Side-chain replacements in a nanobody against a Micromonosporaceae carrier domain-containing protein

The site on this carrier domain-containing protein from Micromonosporaceae poses a problem of mixed chemistry. Aliphatic side chains lie along a helix among acidic and basic residues, with an acidic loop nearby, so a binder has to cover nonpolar surface without stranding charges. The structures and binding outcomes described here all come from computation, and none has been measured.

Target sequence: MTDVFHRVRRVIATVAKIPEADIKPENPVTGLANVDSIVLLEVVARTELELGIEIDEEALFGIATVGEFVTACEQQLAEDEKGDNDGTTTQAAPDRAAGDVLRA

Starting nanobody (VHH) sequence: QVKLEESGGGLVQAGRSLRLSCAASEHTDNVLVMGWFRQAPGKERESVAVIIWNSGRTSYADSVKGRFTISRDNAKKTLYLQMNSLKPEDTAVYYCAAEDLSPPGFQSWGQGTQVTVSS

The two are predicted to dock like this:
């Protein structure tokens, strides 16, 4: 059980106004109370702020469960740590944002 | 707190379009998410569309997907809602709102602008 899961769970609980105990890795993100596609976008924004990351839209595509979202966050953190060690990688802006990237 | 002013509401026939604007001023560097909300008489306020201010990533309520487009102009600190194919069900007061970096939740709200769609 990772520190990332606990932080993501807290963000979801705060944004959706539901108890942390109701949020488990196997839960579909669309199966949580009070969670629709707009709340999911707030969760993404707040999570990126909390973790200091920017999650690639391709990494968000196809995520169905809380656990999958946590994994995407962990992968982005790991990629950022590699980039910090390198310190030279500059990435061009992505072409365009896809629409709703999280599955409802 | 960021200061928000909406404009662009009015009376329109069903099937027509309107564009709402929201000018943001003061403390705009603290904004995480902006959005449009609406409230019809006798109903609870509901989310219409939101945009992550930095990335421009958007999300919409199911009832407006394909008809409404949220956008922003970072240089002008202005949020927009393009409302196409309007229906009588879209009749409501529309509010611009902002969620700051801290605390969580939409804490800054405009005064609202009335949109009335006649059949």
């Amino acid at each position: 059980m990772t520190d990332v899961f606990h932080r993501v769970r807290r963000v979801i609980a705060t944004v959706a106004k539901i108890p942390e105990a109701d949020i488990k890795p196997e839960n579909p993100v669309t199966g949580l109370a009070n969670v629709d596609s707009i709340v999911l976008l707030e969760v993404v924004a707040r999570t990126e702020l909390e973790l200091g990351i920017e999650i690639d839209e391709e990494a968000l595509f196809g995520i169905a469960t809380v656990g999958e979202f946590v994994t995407a966050c962990e992968q982005q953190l790991a990629e950022d740590e590699k980039g910090d060690n390198d310190g030279t990688t500059t990435q061009a802006a992505p072409d365009r944002a896809a629409g709703d990237v999280l599955r409802a | 707190q960021v200061k928000l002013e909406e404009s662009g509401g009015g009376l329109v026939q069903a099937g027509r379009s309107l564009r709402l604007s929201c000018a943001a001023s003061e403390h705009t560097d603290n904004v995480l998410v902006m959005g449009w909300f609406r409230q019809a008489p006798g109903k609870e306020r509901e989310s219409v569309a939101v945009i992550i201010w930095n990335s421009g990533r958007t999300s919409y309520a199911d009832s407006v997907k394909g008809r409404f487009t949220i956008s922003r102009d970072n240089a002008k600190k202005t949020l927009y809602l393009q409302m196409n194919s309007l229906k009588p069900e879209d009749t409501a007061v529309y509010y611009c709102a902002a969620e700051d970096l801290s605390p969580p939740g939409f804490q800054s709200w405009g005064q609202g602008t009335q949109v009335t769609v006649s059949s």

Residues are numbered sequentially along each chain, with no antibody numbering scheme. Each mutant is compared with the parent sequence, meaning the best design up to that point. All replacements are in the nanobody.

The S59D+D100E mutant is less likely to bind, by the model. In CDR2, Ser59 hydrogen-bonds to target Ser37 and to the backbone of Ser37 and Ile38, while resting against Ile38 and Leu41. Asp59 keeps a bond to Ser37 but loses the backbone bonds and the Leu41 contact. In CDR3, Glu100 retains the main-chain bond that Asp100 makes to target Arg46. The visible losses are thus at position 59, where a carboxylate probably suits the nonpolar neighbors poorly.

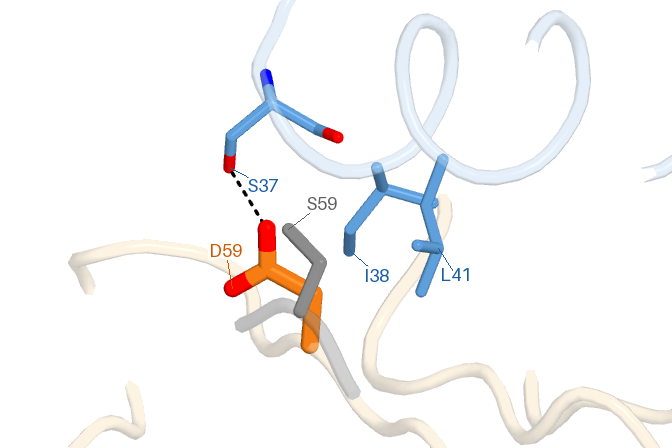
S59D beside target Ser37, Ile38 and Leu41, with the old side chain in gray, the new one in orange and target residues in blue. These views use one predicted model apiece and draw its polar contacts as dashes; a bond that most other predictions lack is treated as absent in the text.

With V33F+N54R, the predicted likelihood of binding falls sharply. Val33 in CDR1 only grazes target Ala45, whereas Phe33 lies against Leu41, Glu42 and Ala45. Nanobody Val50, however, loses its contact with Leu41, and Arg54 in CDR2, like the asparagine before it, finds no stable partner. In this pose the ring may be displacing existing packing while the added charge contributes nothing.

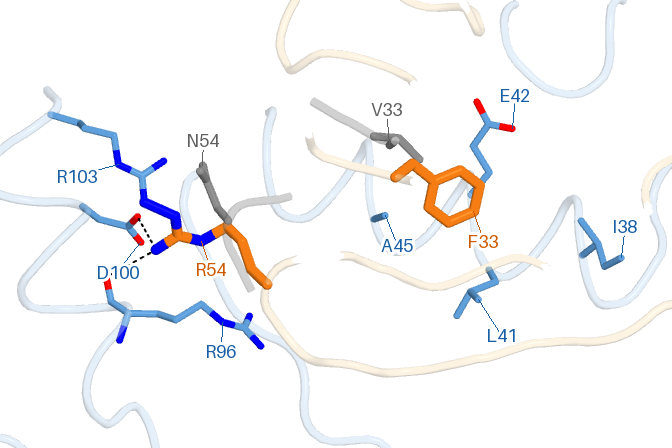
V33F+N54R, with target residues including Ile38, Leu41, Glu42 and Ala45.

The model rates I52L+D100S+F106M far less likely to bind and cannot place it with confidence. In the parent sequence, CDR2 Ile52 covers target Leu41 and Ala45, while in CDR3 Asp100 bonds to Arg46 through its backbone and Phe106 lies against Glu42. Altered branching at 52 or loss of the ring at 106 could spoil the fit to the helix, but the effects cannot be separated.

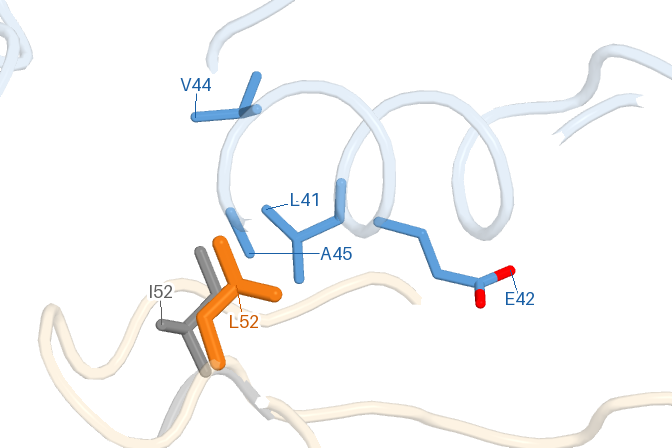
I52L, with the mutant laid onto the parent's pose beside target Leu41, Glu42, Val44 and Ala45.

V33F+P103R lowers the modelled chance of binding. Phe33 reaches target Leu41 and Glu42, well beyond the light touch of valine on Ala45. In CDR3, Pro103 only brushes target Arg46, whereas Arg103 forms a main-chain hydrogen bond to it. Nanobody Gly105 also gains a backbone bond to Glu42. These apparent gains do not explain the decline.

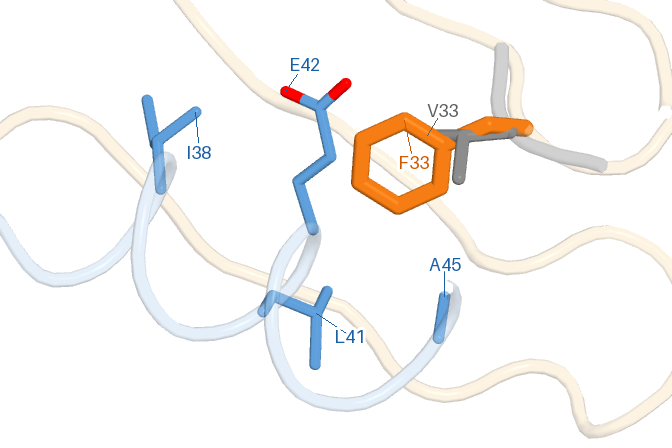
V33F beside target Ile38, Leu41, Glu42 and Ala45.

Binding is predicted to be much less likely for E99R+S102K+P104D, which has no reliable pose. All three positions are in CDR3 and face target Arg46: Glu99 forms a salt bridge with it, Ser102 grazes it, and Pro104 rests on it and on Thr14. Although Glu99 sits close to the like-charged target Glu42, reversing its charge removes the salt bridge. Along with Lys102, Arg99 would also bring positive charge toward Arg46, a plausible source of repulsion.

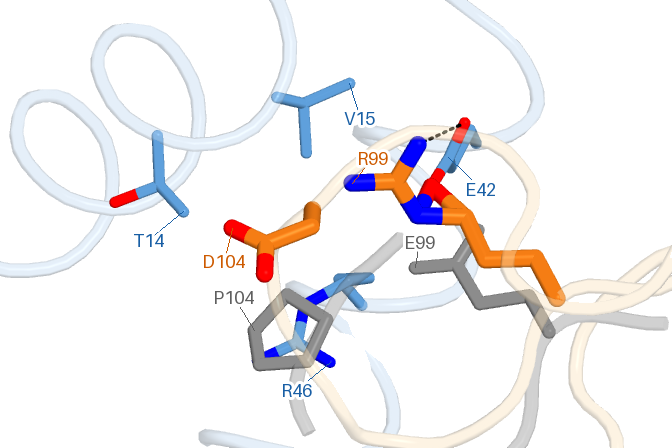
E99R and P104D, with target Thr14, Val15, Glu42 and Arg46.

S55L+R57Y+F106S is also far less likely to bind in the model, and its position on the target is uncertain. In CDR2 of the parent sequence, Ser55 is at the fringe of target Glu54, and Arg57 lies on Leu41, pairs with Glu48 and bonds to the Ile55 backbone. Tyrosine cannot form that salt bridge, leucine puts a nonpolar group near an acid, and Ser106 removes the ring that meets Glu42. Any of these could contribute.

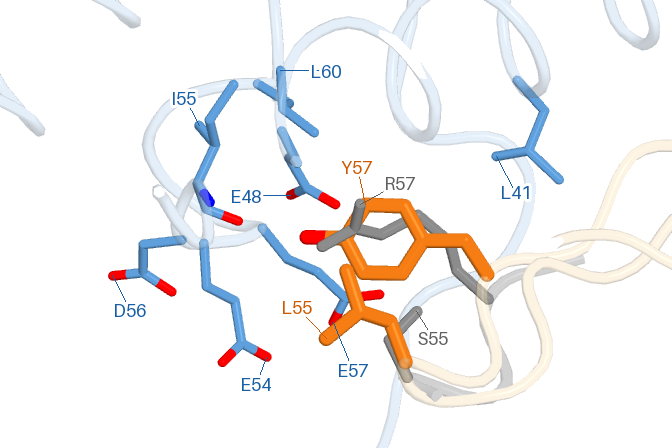
R57Y and S55L, with the mutant laid onto the parent's pose near target Leu41, Glu48, Glu54 and Ile55.

For R57L+P103R, the model finds binding more likely. Leu57 gives up the arginine's links to target Glu48 and Ile55, keeps the Leu41 contact and adds packing against Glu57 and Val101. Arg103 again makes a main-chain bond to target Arg46, perhaps because removing proline frees the backbone. Since P103R also occurs in a poorer mutant, aliphatic packing at 57 is an attractive explanation, although neither replacement is tested alone. Both are carried forward in the new parent sequence.

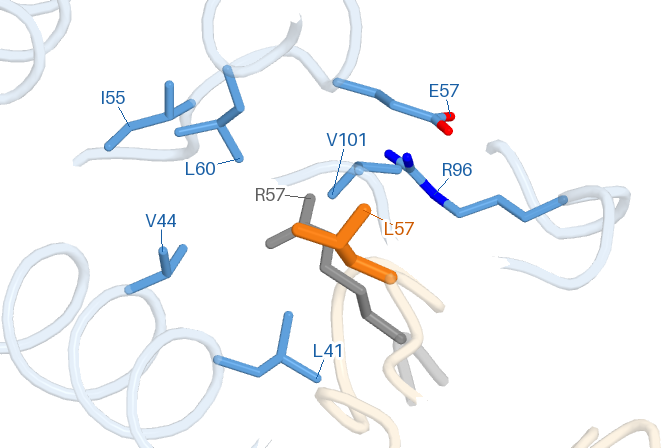
R57L among target residues including Leu41, Glu57, Leu60 and Val101.

L57F+F106I makes binding much less likely, by the model. Phe57 keeps the leucine's contacts with target Leu41 and Glu57 and exchanges Val101 for Leu60. Ile106 loses the phenylalanine's hold on target Glu42, which gains contacts with nanobody Glu99 and the Gly105 backbone. Closer approach of those two glutamates may be costly, as may the larger side chain at 57.

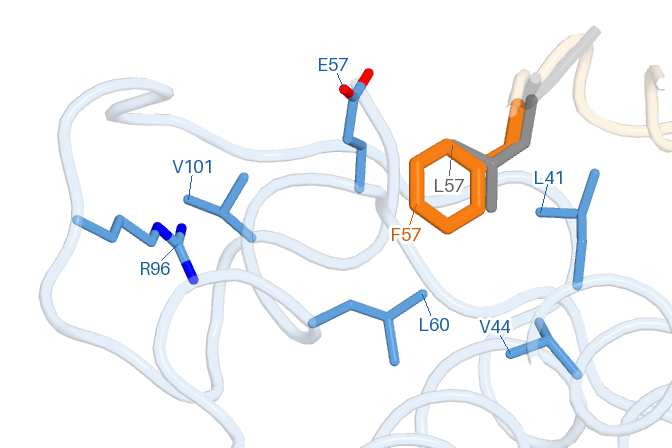
L57F among target residues including Leu41, Glu57, Leu60 and Val101.

A large drop in predicted binding likelihood follows N54S+S55L, and no dependable pose emerges. Asn54 has no lasting target contact, and Ser55 only skims target Glu54, Ala93 and Arg96, so the contacts offer little explanation. Both mutants containing Leu55 fare badly, which suggests that this CDR2 turn may need a small or polar residue there.

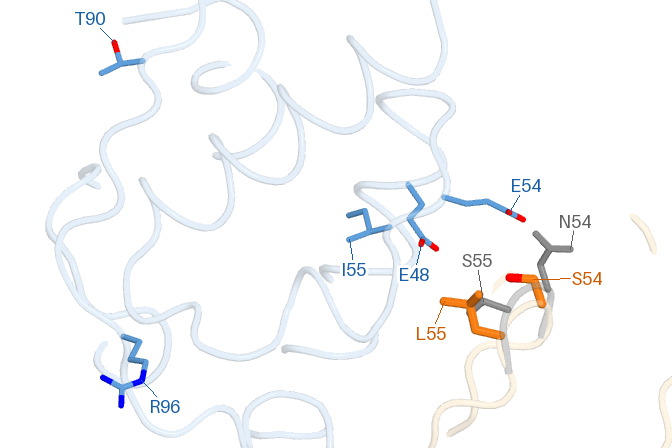
S55L and N54S, with target residues including Glu48, Glu54, Ile55 and Arg96.

The L32I+S59G+R103Y mutant has a lower computed chance of binding. In CDR1, Leu32 touches target Ala45 and Arg46, while Ile32 reaches only Arg46. Gly59 gives up the serine's hydrogen bonds to target Ser37 and Asp100 and only grazes Ile38 and Leu41. Tyr103 preserves the bond to Arg46, as expected for an interaction made by the main chain. The interface is thinner at two places, and the decline cannot be assigned to either.

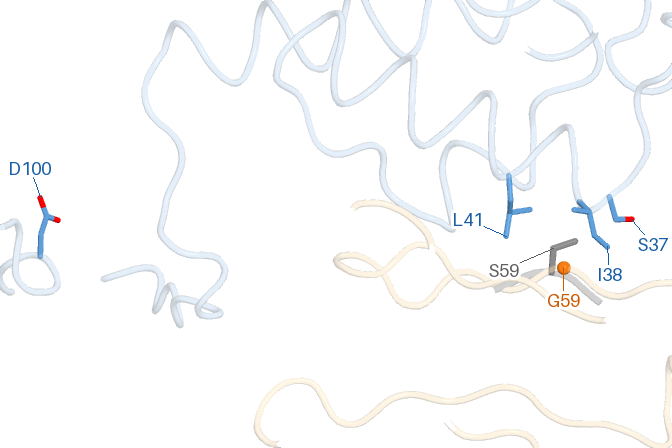
S59G beside target Ser37, Ile38, Leu41 and Asp100.

By the model, S59D+S102Y is far less likely to bind. Asp59 still bonds to target Ser37 but loses the serine's bonds to the Ser37 backbone and Asp100, along with its packing on Ile38 and Leu41. The adjacent framework residue Tyr60 loses its own backbone bond to Ser37. Tyr102, like serine, scarcely reaches target Arg46. Aspartate at 59 again appears unsuitable, here perhaps also because target Asp100 is close enough to repel it.

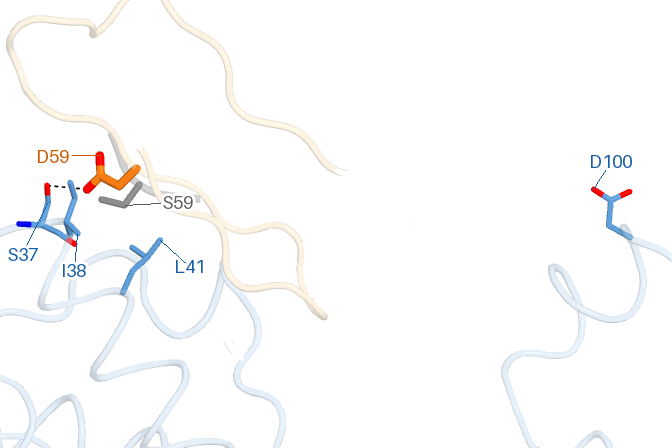
S59D beside target Ser37, Ile38, Leu41 and Asp100.

T58N+E99K greatly reduces the modelled likelihood of binding and leaves the complex without a trustworthy pose. In the parent sequence, CDR2 Thr58 hydrogen-bonds to the backbone of target Gly99, and nanobody Glu99 lies against Arg46 in a salt bridge. Lysine at 99 repeats the charge reversal seen with arginine, which points to that ion pair, although a cost from Asn58 cannot be excluded.

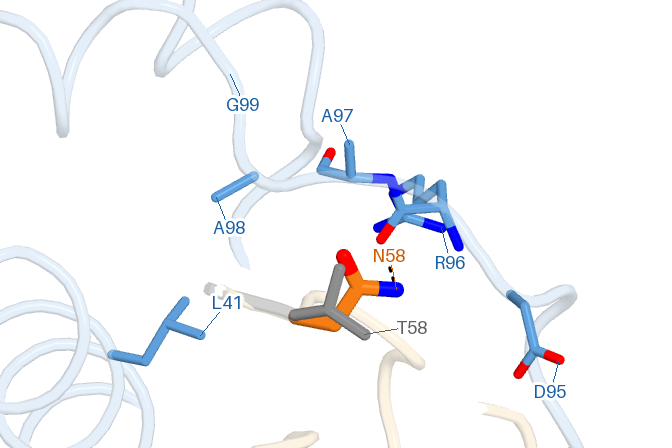
T58N, with target Leu41 and the stretch from Asp95 to Gly99.

L32P+V33F+N54R is more likely to bind, according to the model, and all three replacements enter the parent sequence. The pose shifts. Pro32 abandons the leucine's contacts with target Ala45 and Arg46, while Phe33 covers Leu41, Glu42 and Ala45, which valine hardly reaches. Arg54, replacing an unengaged asparagine, forms salt bridges with target Glu48, Glu54 and Asp56. Nanobody Leu101 now packs against Ala45 and Arg46, and Ser59 trades a hydrogen bond to Ser37 for packing. Nanobody Asp100 loses its backbone bond to Arg46, and Glu99 its packing there.

The same V33F+N54R pair fares very poorly in the starting sequence, so its effect depends on context. Pro32 may reshape CDR1 to accommodate the ring, and the earlier removal of Arg57 may leave Glu48 free for Arg54.

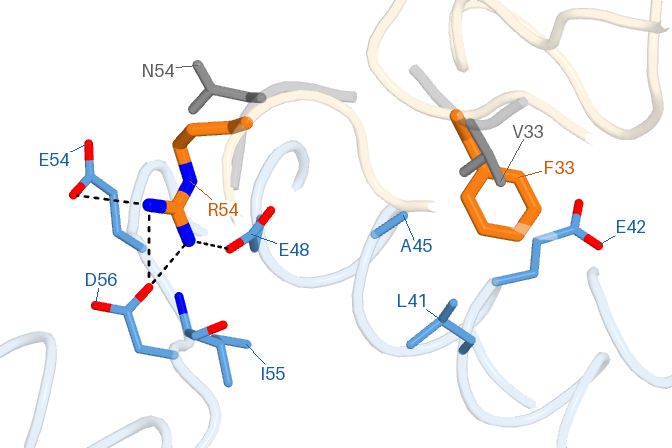
N54R and V33F, with target Leu41, Glu42, Ala45, Glu48, Glu54, Ile55 and Asp56.

The predicted chance of binding is far lower for L57G+E99W+P104L, which the model fails to position confidently. Glycine removes the side chain that meets target Glu57, tryptophan cannot pair ionically with Arg46, and leucine replaces the proline resting on Thr14. Once more, a mutant lacking the acid at 99 does badly, though lost packing or altered CDR3 shape may also matter.

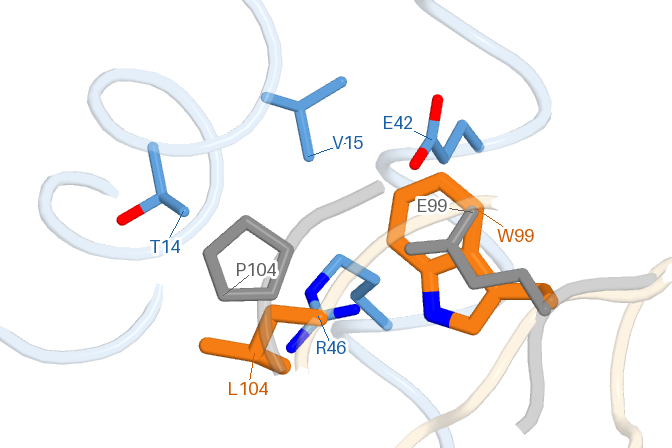
P104L and E99W, with the mutant laid onto the parent's pose near target Thr14, Val15, Glu42 and Arg46.

F33S+R54K leaves the nanobody much less likely to bind in the model, with no well-defined pose. Serine is too small to cover target Leu41, Glu42 and Ala45 as Phe33 does. Lysine retains the charge of Arg54 but lacks the broad guanidinium group that can engage Glu48, Glu54 and Asp56 together. At least one of these features appears important in the shifted pose.

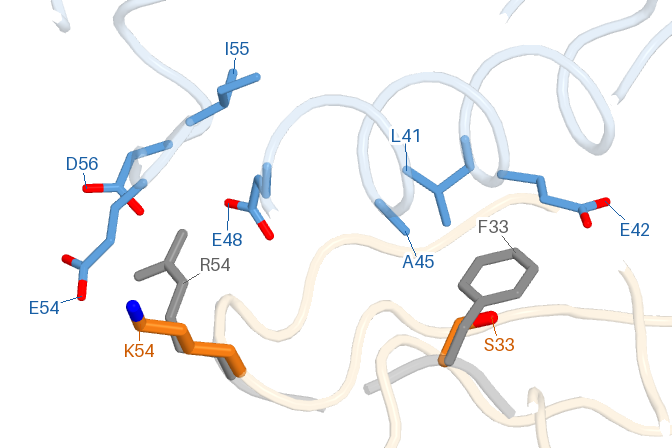
R54K and F33S, with the mutant laid onto the parent's pose near target residues including Leu41, Ala45, Glu48, Glu54 and Asp56.

S59G+E99D raises the modelled likelihood of binding, and both replacements are kept. Gly59 loses the serine's bond to the target Ser37 backbone and only lightly touches Ser37, Ile38, Leu41 and Asp100. Asp99 preserves the salt bridge to Arg46 and remains near Glu42. The contacts do not account for the gain. Glycine may allow a closer approach in this pose, or the shorter acid may fit better, but S59G also appears in an earlier, poorer mutant.

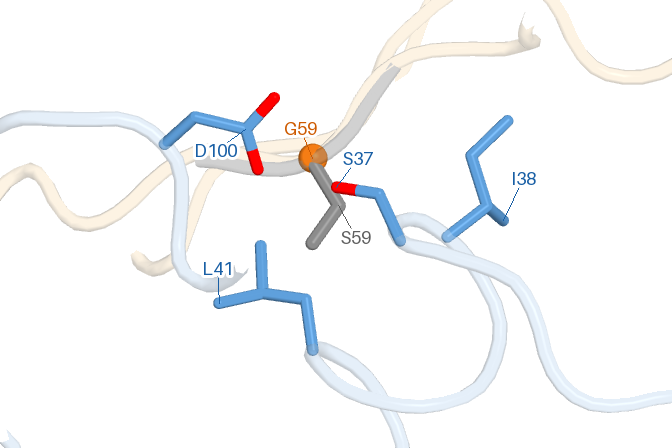
S59G, with the parent laid onto the new pose beside target Ser37, Ile38, Leu41 and Asp100.

This mutant is the best design overall, differing from the start by L32P+V33F+N54R+R57L+S59G+E99D+P103R. By the model it is far more likely to bind than the starting nanobody, and its interface is predicted with confidence.

Final sequence: QVKLEESGGGLVQAGRSLRLSCAASEHTDNVPFMGWFRQAPGKERESVAVIIWRSGLTGYADSVKGRFTISRDNAKKTLYLQMNSLKPEDTAVYYCAADDLSRPGFQSWGQGTQVTVSS

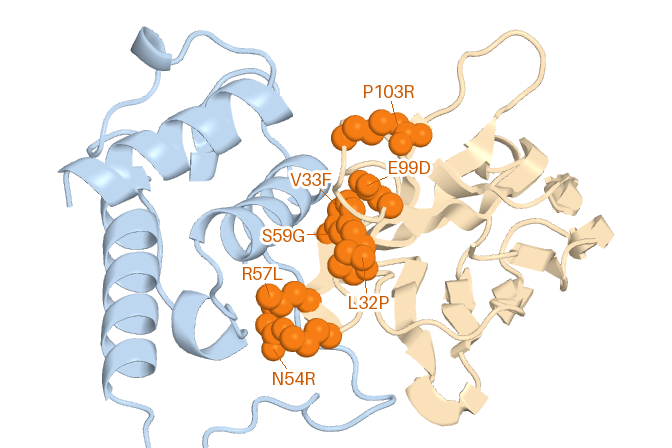
The final complex, with the target in pale blue, the nanobody in pale orange and side chains that differ from the start as orange spheres.

The predictions favor a nonpolar center with complementary charges on either side. Nanobody Phe33, Val50 and Ile52 cover the target helix around Ile38, Leu41 and Ala45, and aliphatic Leu57 meets target Glu57 and Leu60. On one side, arginine at 54 engages target Glu48, Glu54 and Asp56. Both it and Phe33 are favored only in designs that also carry Pro32, Leu57 and Arg103. On the other side, an acid at 99 pairs with target Arg46, supported by the backbones of nanobody Leu101 and Arg103. At the periphery, main-chain bonds from nanobody Gly56, Thr58 and Tyr60 hold target Ala98, Val101 and Ser37, and position 59 accommodates a small, uncharged residue.

The predictions argue against aspartate at 59, leucine at 55, basic or aromatic residues at 99, and replacing Phe106. Each of these appears only alongside other replacements, so its individual cost remains an inference.